# Fitting a helical minibinder to the sulfurtransferase TusE

A protein surface that mixes aromatic, polar and charged groups poses a problem of chemical matching. The site considered here, on the sulfurtransferase TusE, places phenylalanine, tyrosine and methionine side chains near glutamines, an arginine and a lysine. A binder has to cover the nonpolar groups while leaving the polar ones either a partner or access to water.

The target sequence was: MEFNGTEISTDAQGYLTHLQDWSEALAGEIARREGITLSEAHWQVIHFVRAFYLQYNTSPAVRMLVKAMAQAYGEEKGNSRYLFRLFPEGPAKQATKIAGLPKPVKCL

The starting design, a minibinder of 92 residues, was: SELAREIERLIAESARLLKILKRMVENAGSASFSAIERLIEIVQKVMQELFNKAAADEEPPSEDRSRRDSEAISLFFILIELRKAHERKKAQ

In silico complex, binder last:
Amino acid sequence: MEFNGTEISTDAQGYLTHLQDWSEALAGEIARREGITLSEAHWQVIHFVRAFYLQYNTSPAVRMLVKAMAQAYGEEKGNSRYLFRLFPEGPAKQATKIAGLPKPVKCL
Amino acid sequence: SELAREIERLIAESARLLKILKRMVENAGSASFSAIERLIEIVQKVMQELFNKAAADEEPPSEDRSRRDSEAISLFFILIELRKAHERKKAQ
């Protein structure tokens, strides 16, 4: 994909192939292509997913994401309905893609 | 199940290592920073295996699975806080 005059390498589904190409500005463009305008609520999820992946080399499943959001921000943000409202095509899938991380093994 | 038992073992091992790491960080002087960083790498590898196996767990929802998930996430946040504490001590 092209971003700010630079060719950014992605796979056929739009996931970055080189994780080091990621920036918060690029995340905004990936989200736009997913039909999403990033809010602070979106960024809370994206930052967790990035921290999790960079620390453990795996993307969180939705059930783990729910538990983490509940522990960090309370039950009003730690539930599936809230997360699917932010990421309608699937919170684990879309948050991982926007975070510039490899396609999850389990996309729930 | 065998996967559930392995996840329990990794949770227990991670928790034990994080207790050791916490004591080391709390008592740190500059001579211990390398040892702390090596233990952080060990804990990260154990927890990487924990989360990989949890992600592969296709069992139906249960209270035991939910408890294991919550415990694993709590350990994730503990490691983050200990790494922050370590970095603060290095900056002093």

The binder met the target with its second and third helices, and each variant was made from the best design so far. All structures and effects on binding described here were computed, not measured.

## The aromatic core and its neighbours

The first variant, Phe51Ile/Phe76Trp, changed two binder rings. Phe51, on helix 2, had packed against target Phe52, Tyr56 and Met64, and Phe76, on helix 3, against target Phe48, Ala51, Phe52 and Tyr56. Predicted affinity decreased. Ile51 no longer reached Met64, Trp76 added a contact with target Gln55, and backbone hydrogen bonds from binder Ala54 and Ser70 were lost. The reshaped core may have seated the helices less well, but the edits could not be judged separately.

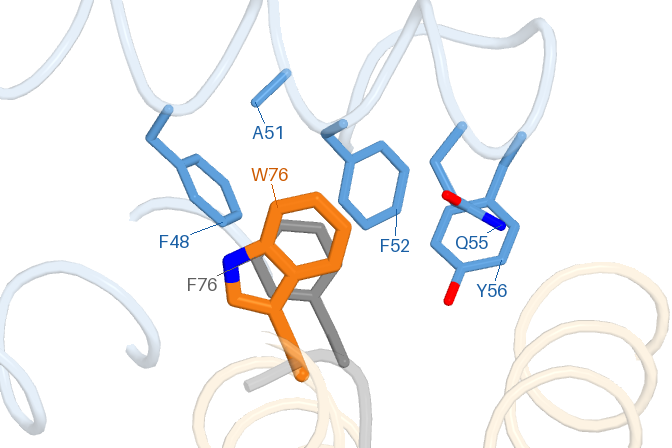
Phe76Trp is shown with the old side chain in gray, the new one in orange, and target Phe48, Ala51, Phe52, Gln55 and Tyr56 in blue. In every panel, a dashed line is a polar contact in that particular model; the discussion ignores those that don't recur across predictions.

Phe76Leu altered only the helix 3 ring that lay among the target's aromatic residues. This variant came out behind in the prediction. Leucine kept its contacts with target Phe48, Ala51 and Phe52 but lost Tyr56, and the binder shifted on the target. A smaller aliphatic group probably could not span the surface that the ring had covered.

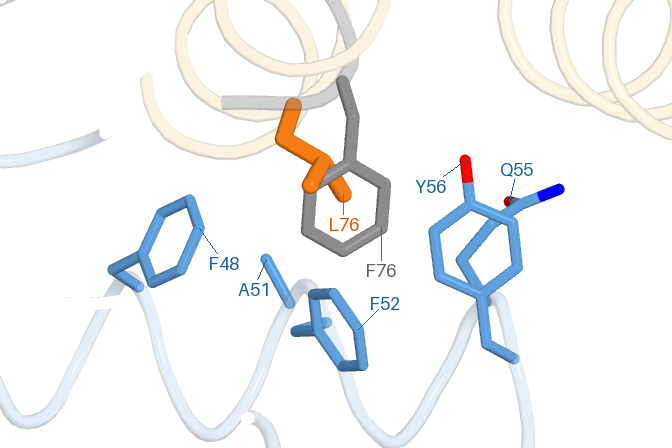
Phe76Leu is shown near target Phe48, Phe52 and Tyr56, with the old binder laid onto the new pose.

Arg65His/Phe77Leu combined two edits on helix 3. Binder Arg65 had rested against target Arg63 despite their like charges, and Phe77 had touched target Phe48 and Ala68. The modelled interface deteriorated sharply. The binder could no longer be placed reliably, so there were no contacts from which to apportion the loss.

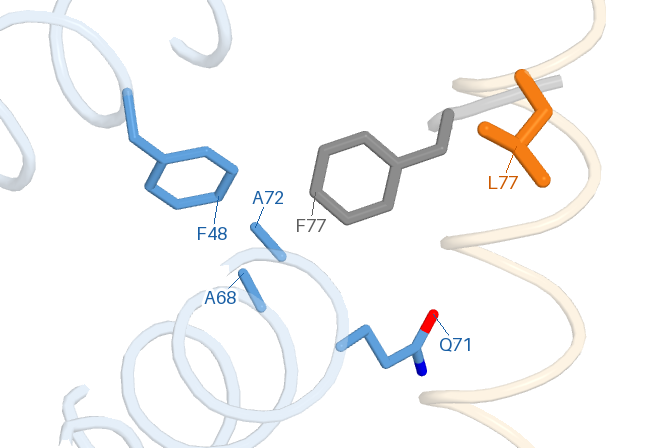
Phe77Leu is shown near target Phe48, Ala68, Gln71 and Ala72, with the variant laid onto the earlier design's pose.

Phe77Val replaced the same ring beside target Phe48 and Ala68, leaving binder Arg65 in place. The edit was predicted to be strongly deleterious, and again no dependable binding mode emerged. Valine is short, branched at its beta carbon and a poor helix former, so it may have cost both packing and local stability.

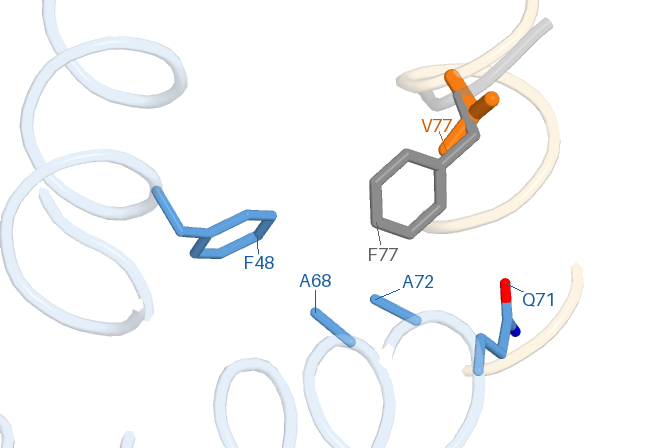
Phe77Val is shown with target Phe48, Ala68, Gln71 and Ala72.

Phe51Gly removed the helix 2 side chain that had covered target Phe52, Tyr56 and Met64. Predicted affinity decreased greatly. Glycine only grazed Tyr56, and new hydrogen bonds elsewhere did not compensate. The likely causes were lost nonpolar burial and the flexibility that glycine brings to a helix.

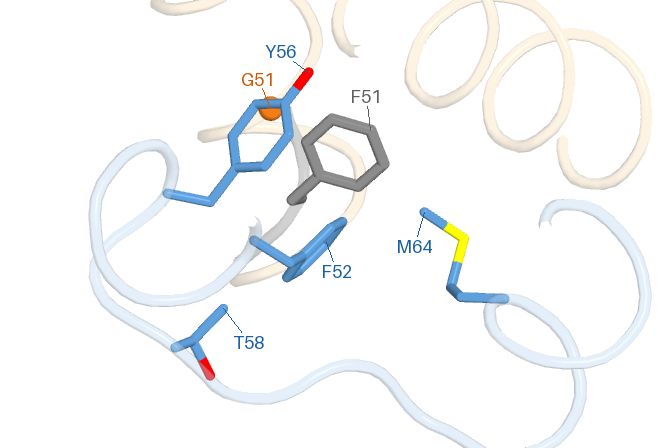
Phe51Gly is shown with target Phe52, Tyr56, Thr58 and Met64.

## The flanks of the core

Asn52Arg/Ala55Leu changed two helix 2 residues that made only glancing contacts, Asn52 with target Tyr56, Asn57 and Thr58, and Ala55 with target Arg63 and Lys106. The variant came out far behind in the prediction. Arg52 found no steady partner, Leu55 met target Thr58, and binder Asp69 stopped packing against target Arg63. These modest changes did not explain so large a loss.

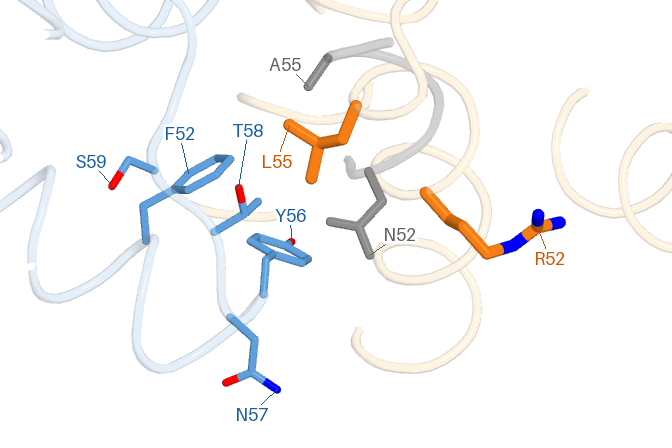
Asn52Arg/Ala55Leu is shown with target Phe52, Tyr56, Asn57, Thr58 and Ser59.

Arg65Thr/Leu79Val shortened two side chains on helix 3, where Arg65 had leaned on target Arg63 and Leu79 on target Gln55. The pair was predicted to be highly deleterious and gave no trustworthy model of the complex. Two beta-branched residues may have weakened the helix, although neither edit was tested alone. The starting design remained the best design so far.

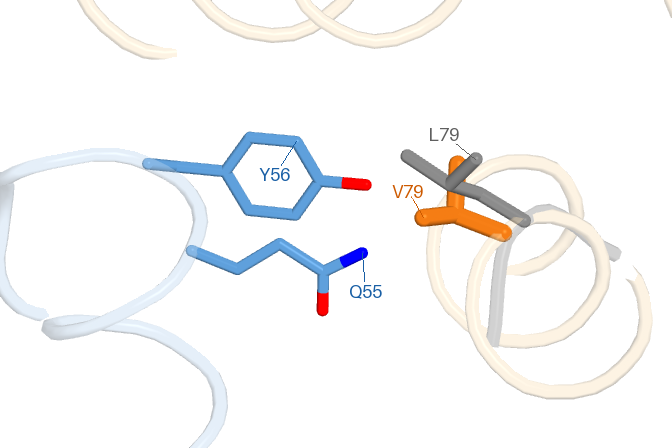
Leu79Val is shown with target Gln55 and Tyr56.

## Around target Gln55 and Tyr56

Ile80Glu put a carboxylate on helix 3 where isoleucine had only brushed target Gln55. Predicted affinity increased, and the edit was carried forward. Glu80 formed a hydrogen bond with Gln55, while binder Arg83 exchanged its own hydrogen bond to that residue for a packing contact. A polar side chain probably suited the neighbourhood of the glutamine amide better than a hydrocarbon did.

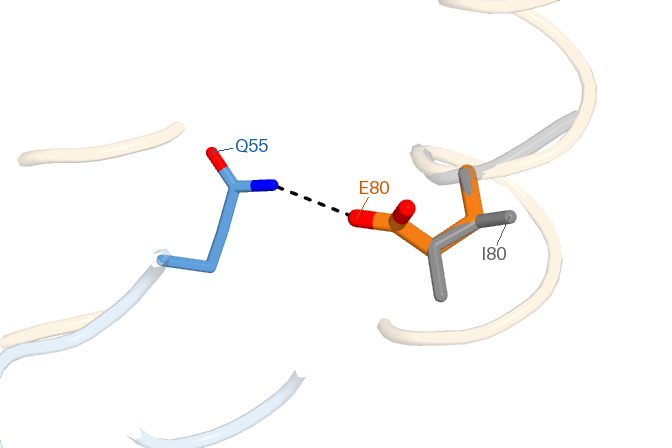
Ile80Glu is shown with target Gln55.

Gln44Arg, on helix 2, replaced another hydrogen-bonding partner of target Gln55. The modelled interface improved, and Arg44 joined Glu80 in the best design so far. The arginine bonded to the backbone of Gln55 and lay against both that residue and target Tyr56. Its length presumably let it offer a donor to the backbone carbonyl while adding packing along the way.

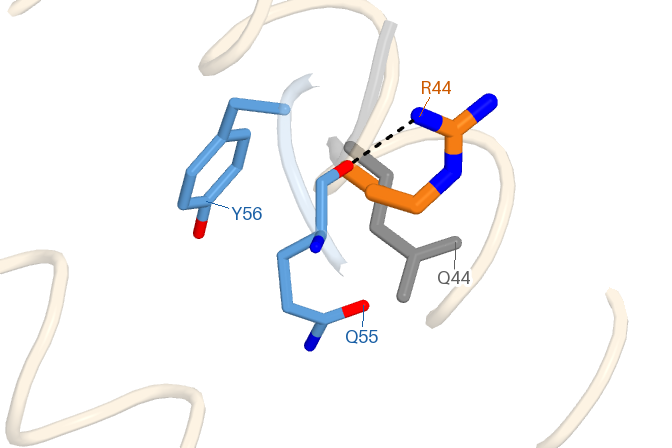
Gln44Arg is shown with target Gln55 and Tyr56.

Phe76Gln substituted an amide for the binder ring that touched target Phe48, Ala51, Phe52 and Tyr56. Predicted affinity decreased steeply, and the binder's position became uncertain. Burying an amide among these largely nonpolar groups would probably strip it of water without supplying replacement hydrogen bonds. This fitted the milder loss with leucine, which had at least remained hydrophobic.

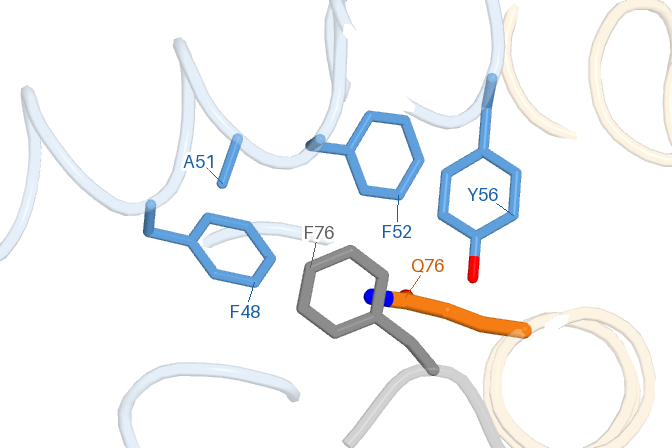
Phe76Gln is shown with target Phe48, Ala51, Phe52 and Tyr56.

## The target loop and Met64

Ala55Leu/Leu79Asn changed one lightly engaged residue on each contact helix. In the best design so far, Ala55 just reached target Arg63, and Leu79 skimmed target Gln55 and Tyr56. The variant came out ahead in the prediction, and both edits were kept. Leu55 settled against Thr58, Pro60 and Ala61 of the target loop and against target Met64, whereas Asn79 remained peripheral. Binder Asp69 and Ile73 gave up their contacts with Met64, and binder Arg83 regained its hydrogen bond to Gln55.

The new loop packing was a plausible source of the gain, but no variant isolated it. The same leucine had fared badly alongside Asn52Arg in the starting design, where it reached only Thr58. The result of a paired edit therefore could not be assumed to hold for either member.

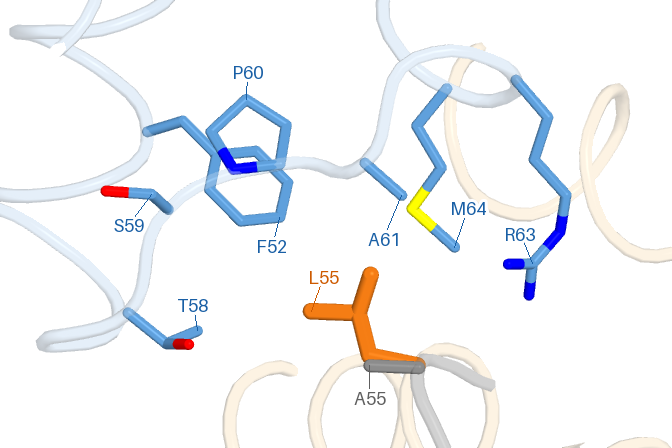
Ala55Leu is shown with target Thr58, Pro60, Ala61, Met64 and their neighbours.

Phe51Tyr added a hydroxyl to the binder ring lying against target Phe52, Tyr56 and Met64. The edit was predicted to be neutral and was not retained. Tyrosine kept the contacts with both aromatic residues and lost the one with Met64, which binder Ile73 now touched. Set beside the glycine variant, this suggested that a ring against Phe52 and Tyr56 mattered more than the methionine contact.

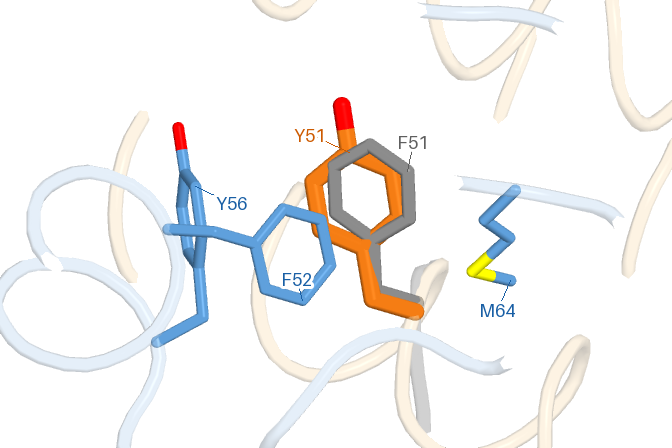
Phe51Tyr is shown with target Phe52, Tyr56 and Met64.

## The polar rim and beyond

Ser66Asp, on helix 3, replaced a serine that was hydrogen-bonded to target Lys67. Predicted affinity was essentially unchanged, so serine stayed. Aspartate formed a salt bridge with the same lysine. Ion pairs near solvent often repay little more than the cost of partly dehydrating their charges, which may have been the case here.

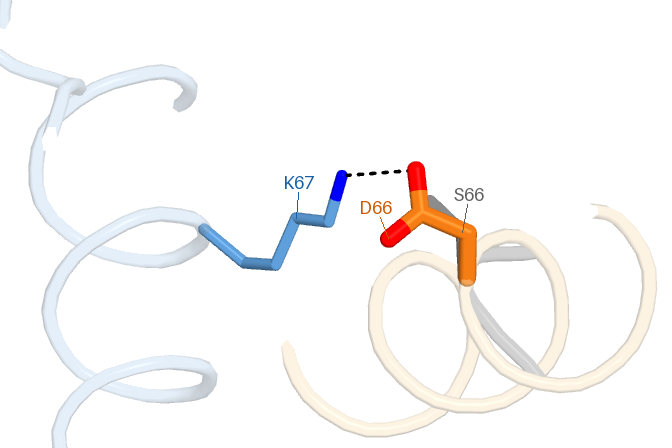
Ser66Asp is shown with target Lys67.

Arg44Glu reversed the charge of the helix 2 residue that lay along target Gln55 and bonded to its backbone. The modelled interface deteriorated severely. Glutamate made only faint contact with target Gln55 and Tyr56. Glutamine and arginine can both donate hydrogen bonds, whereas a carboxylate cannot, so the position appeared to call for a donor with enough reach.

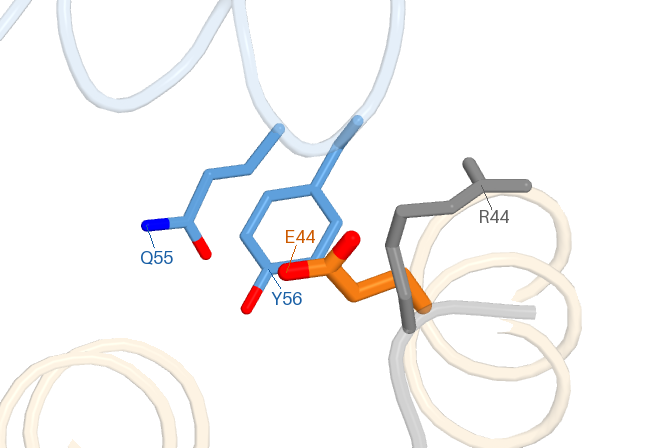
Arg44Glu is shown with target Gln55 and Tyr56.

Ala54Leu enlarged a helix 2 residue whose backbone was hydrogen-bonded to target Arg63. The variant came out about level in the prediction and was set aside. Leucine preserved that bond and touched target Met64, but binder Leu55 lost contact with target Pro60, and binder Arg65 stopped packing against Arg63. The added bulk seemed merely to trade one contact for others.

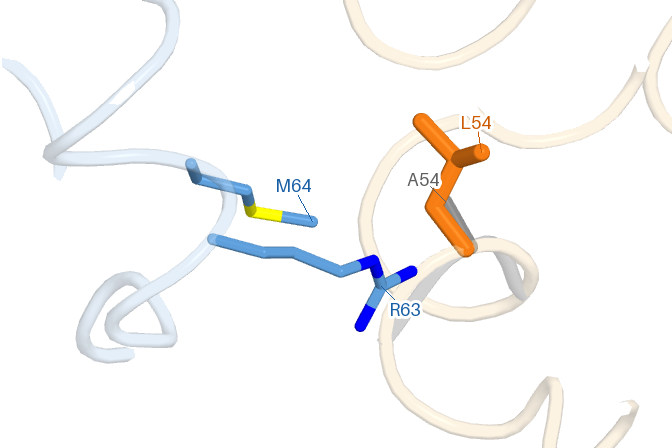
Ala54Leu is shown with target Arg63 and Met64.

Arg83Met removed the charge from a helix 3 side chain that both packed against target Gln55 and hydrogen-bonded to it. Predicted affinity hardly moved, and the edit was not adopted. Methionine maintained the packing, while binder Glu80 took over the hydrogen bonding, which probably offset the loss.

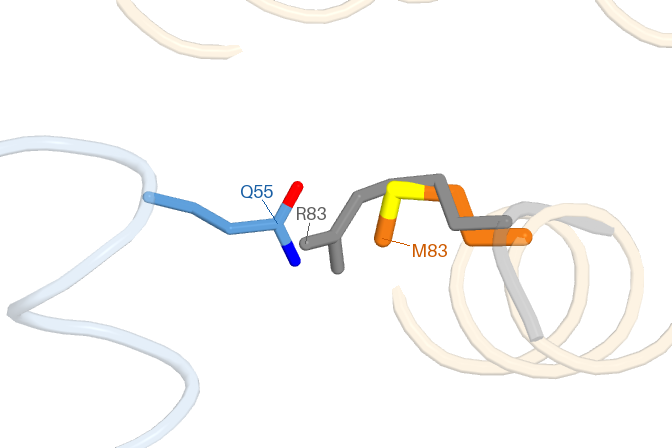
Arg83Met is shown with target Gln55.

Arg83Thr put a much shorter residue in place of the same partner of target Gln55. This edit too was predicted to be neutral, and arginine remained. Threonine made no lasting contact with the target, and binder Glu80 again bonded to Gln55. Even the packing at position 83 thus seemed dispensable, at least with Glu80 nearby.

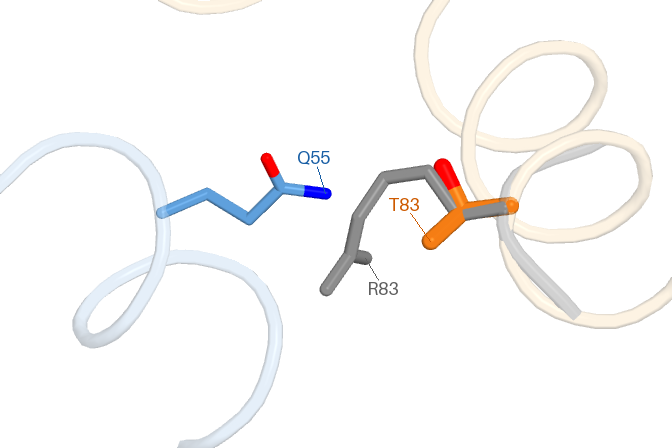
Arg83Thr is shown with target Gln55.

Arg65Pro/Asp69Phe changed two helix 3 residues that touched target Arg63, with Asp69 forming a salt bridge to it. There was a large decrease in predicted affinity. Pro65 had no steady target contact, and Phe69 lay against target Arg63 and Met64 with no charge to offer. Binder Ser66 also lost its hydrogen bond to target Lys67. The missing salt bridge, distortion of the helix by proline, or both could have been responsible.

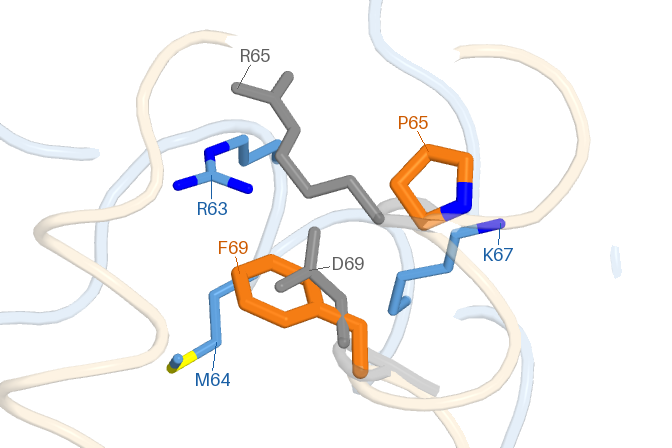
Arg65Pro/Asp69Phe is shown with target Arg63, Met64 and Lys67.

Ser34Asp introduced a charge at a helix 2 position that had no stable contact with the target. The modelled interface neither improved nor deteriorated appreciably, and the edit was not kept. Aspartate also stayed clear of the target, which presumably explained the lack of effect.

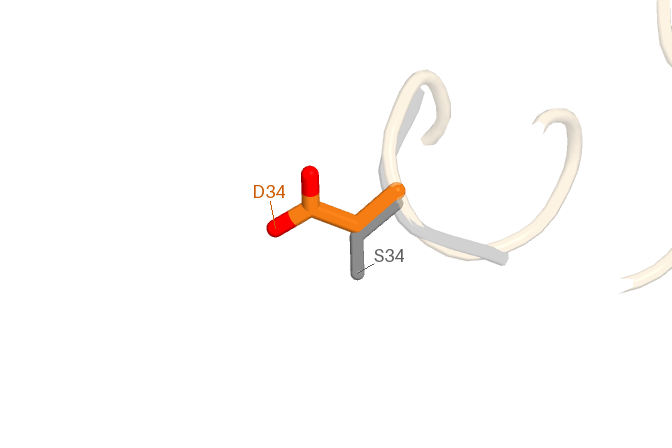
Ser34Asp is shown with no target residue close enough to be drawn.

## The interface as a whole

The best design overall carried Gln44Arg/Ala55Leu/Leu79Asn/Ile80Glu. It came out far ahead of the starting design in the prediction, and its interface was modelled with confidence.

Its sequence was: SELAREIERLIAESARLLKILKRMVENAGSASFSAIERLIEIVRKVMQELFNKALADEEPPSEDRSRRDSEAISLFFINEELRKAHERKKAQ

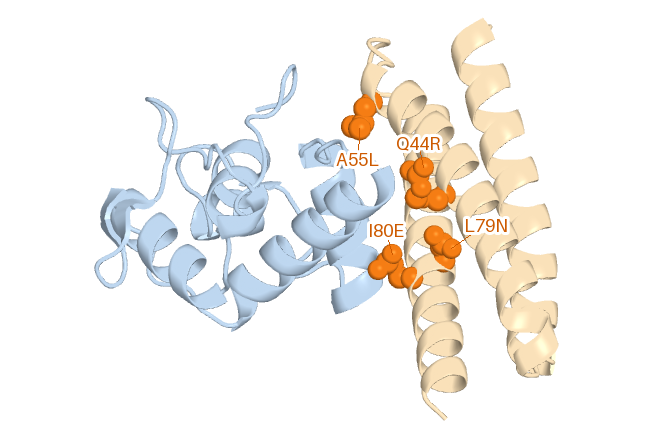
The final complex is shown with the target in pale blue, the binder in pale orange and the side chains that differ from the start as orange spheres.

The predictions favored an aromatic core at binder positions 51, 76 and 77, set against the target surface around Phe48, Phe52, Tyr56 and Ala68. Position 51 accepted phenylalanine or tyrosine, while no variant tried at 76 or 77 matched phenylalanine. Binder Met47 and Ile73 added packing, and Gln48, Ser70 and Ser74 added hydrogen bonds, although these positions were never varied.

Near target Gln55, the predictions favored a long hydrogen-bond donor, arginine, at binder position 44 and glutamate over isoleucine at 80, even though the Glu80 hydrogen bond did not persist in the final model. They also favored leucine at 55, against the target loop, when it came with asparagine at 79. Binder positions 34, 54, 66 and 83 tolerated the edits tried without a predicted gain.

The changes to avoid, by these predictions, were small or nonaromatic side chains in place of the core rings and a negative charge at binder position 44. Every variant that replaced binder Arg65 or Asp69 also fell far behind, though always with a second edit present, so the cautious choice was to keep both, along with the salt bridge from Asp69 to target Arg63.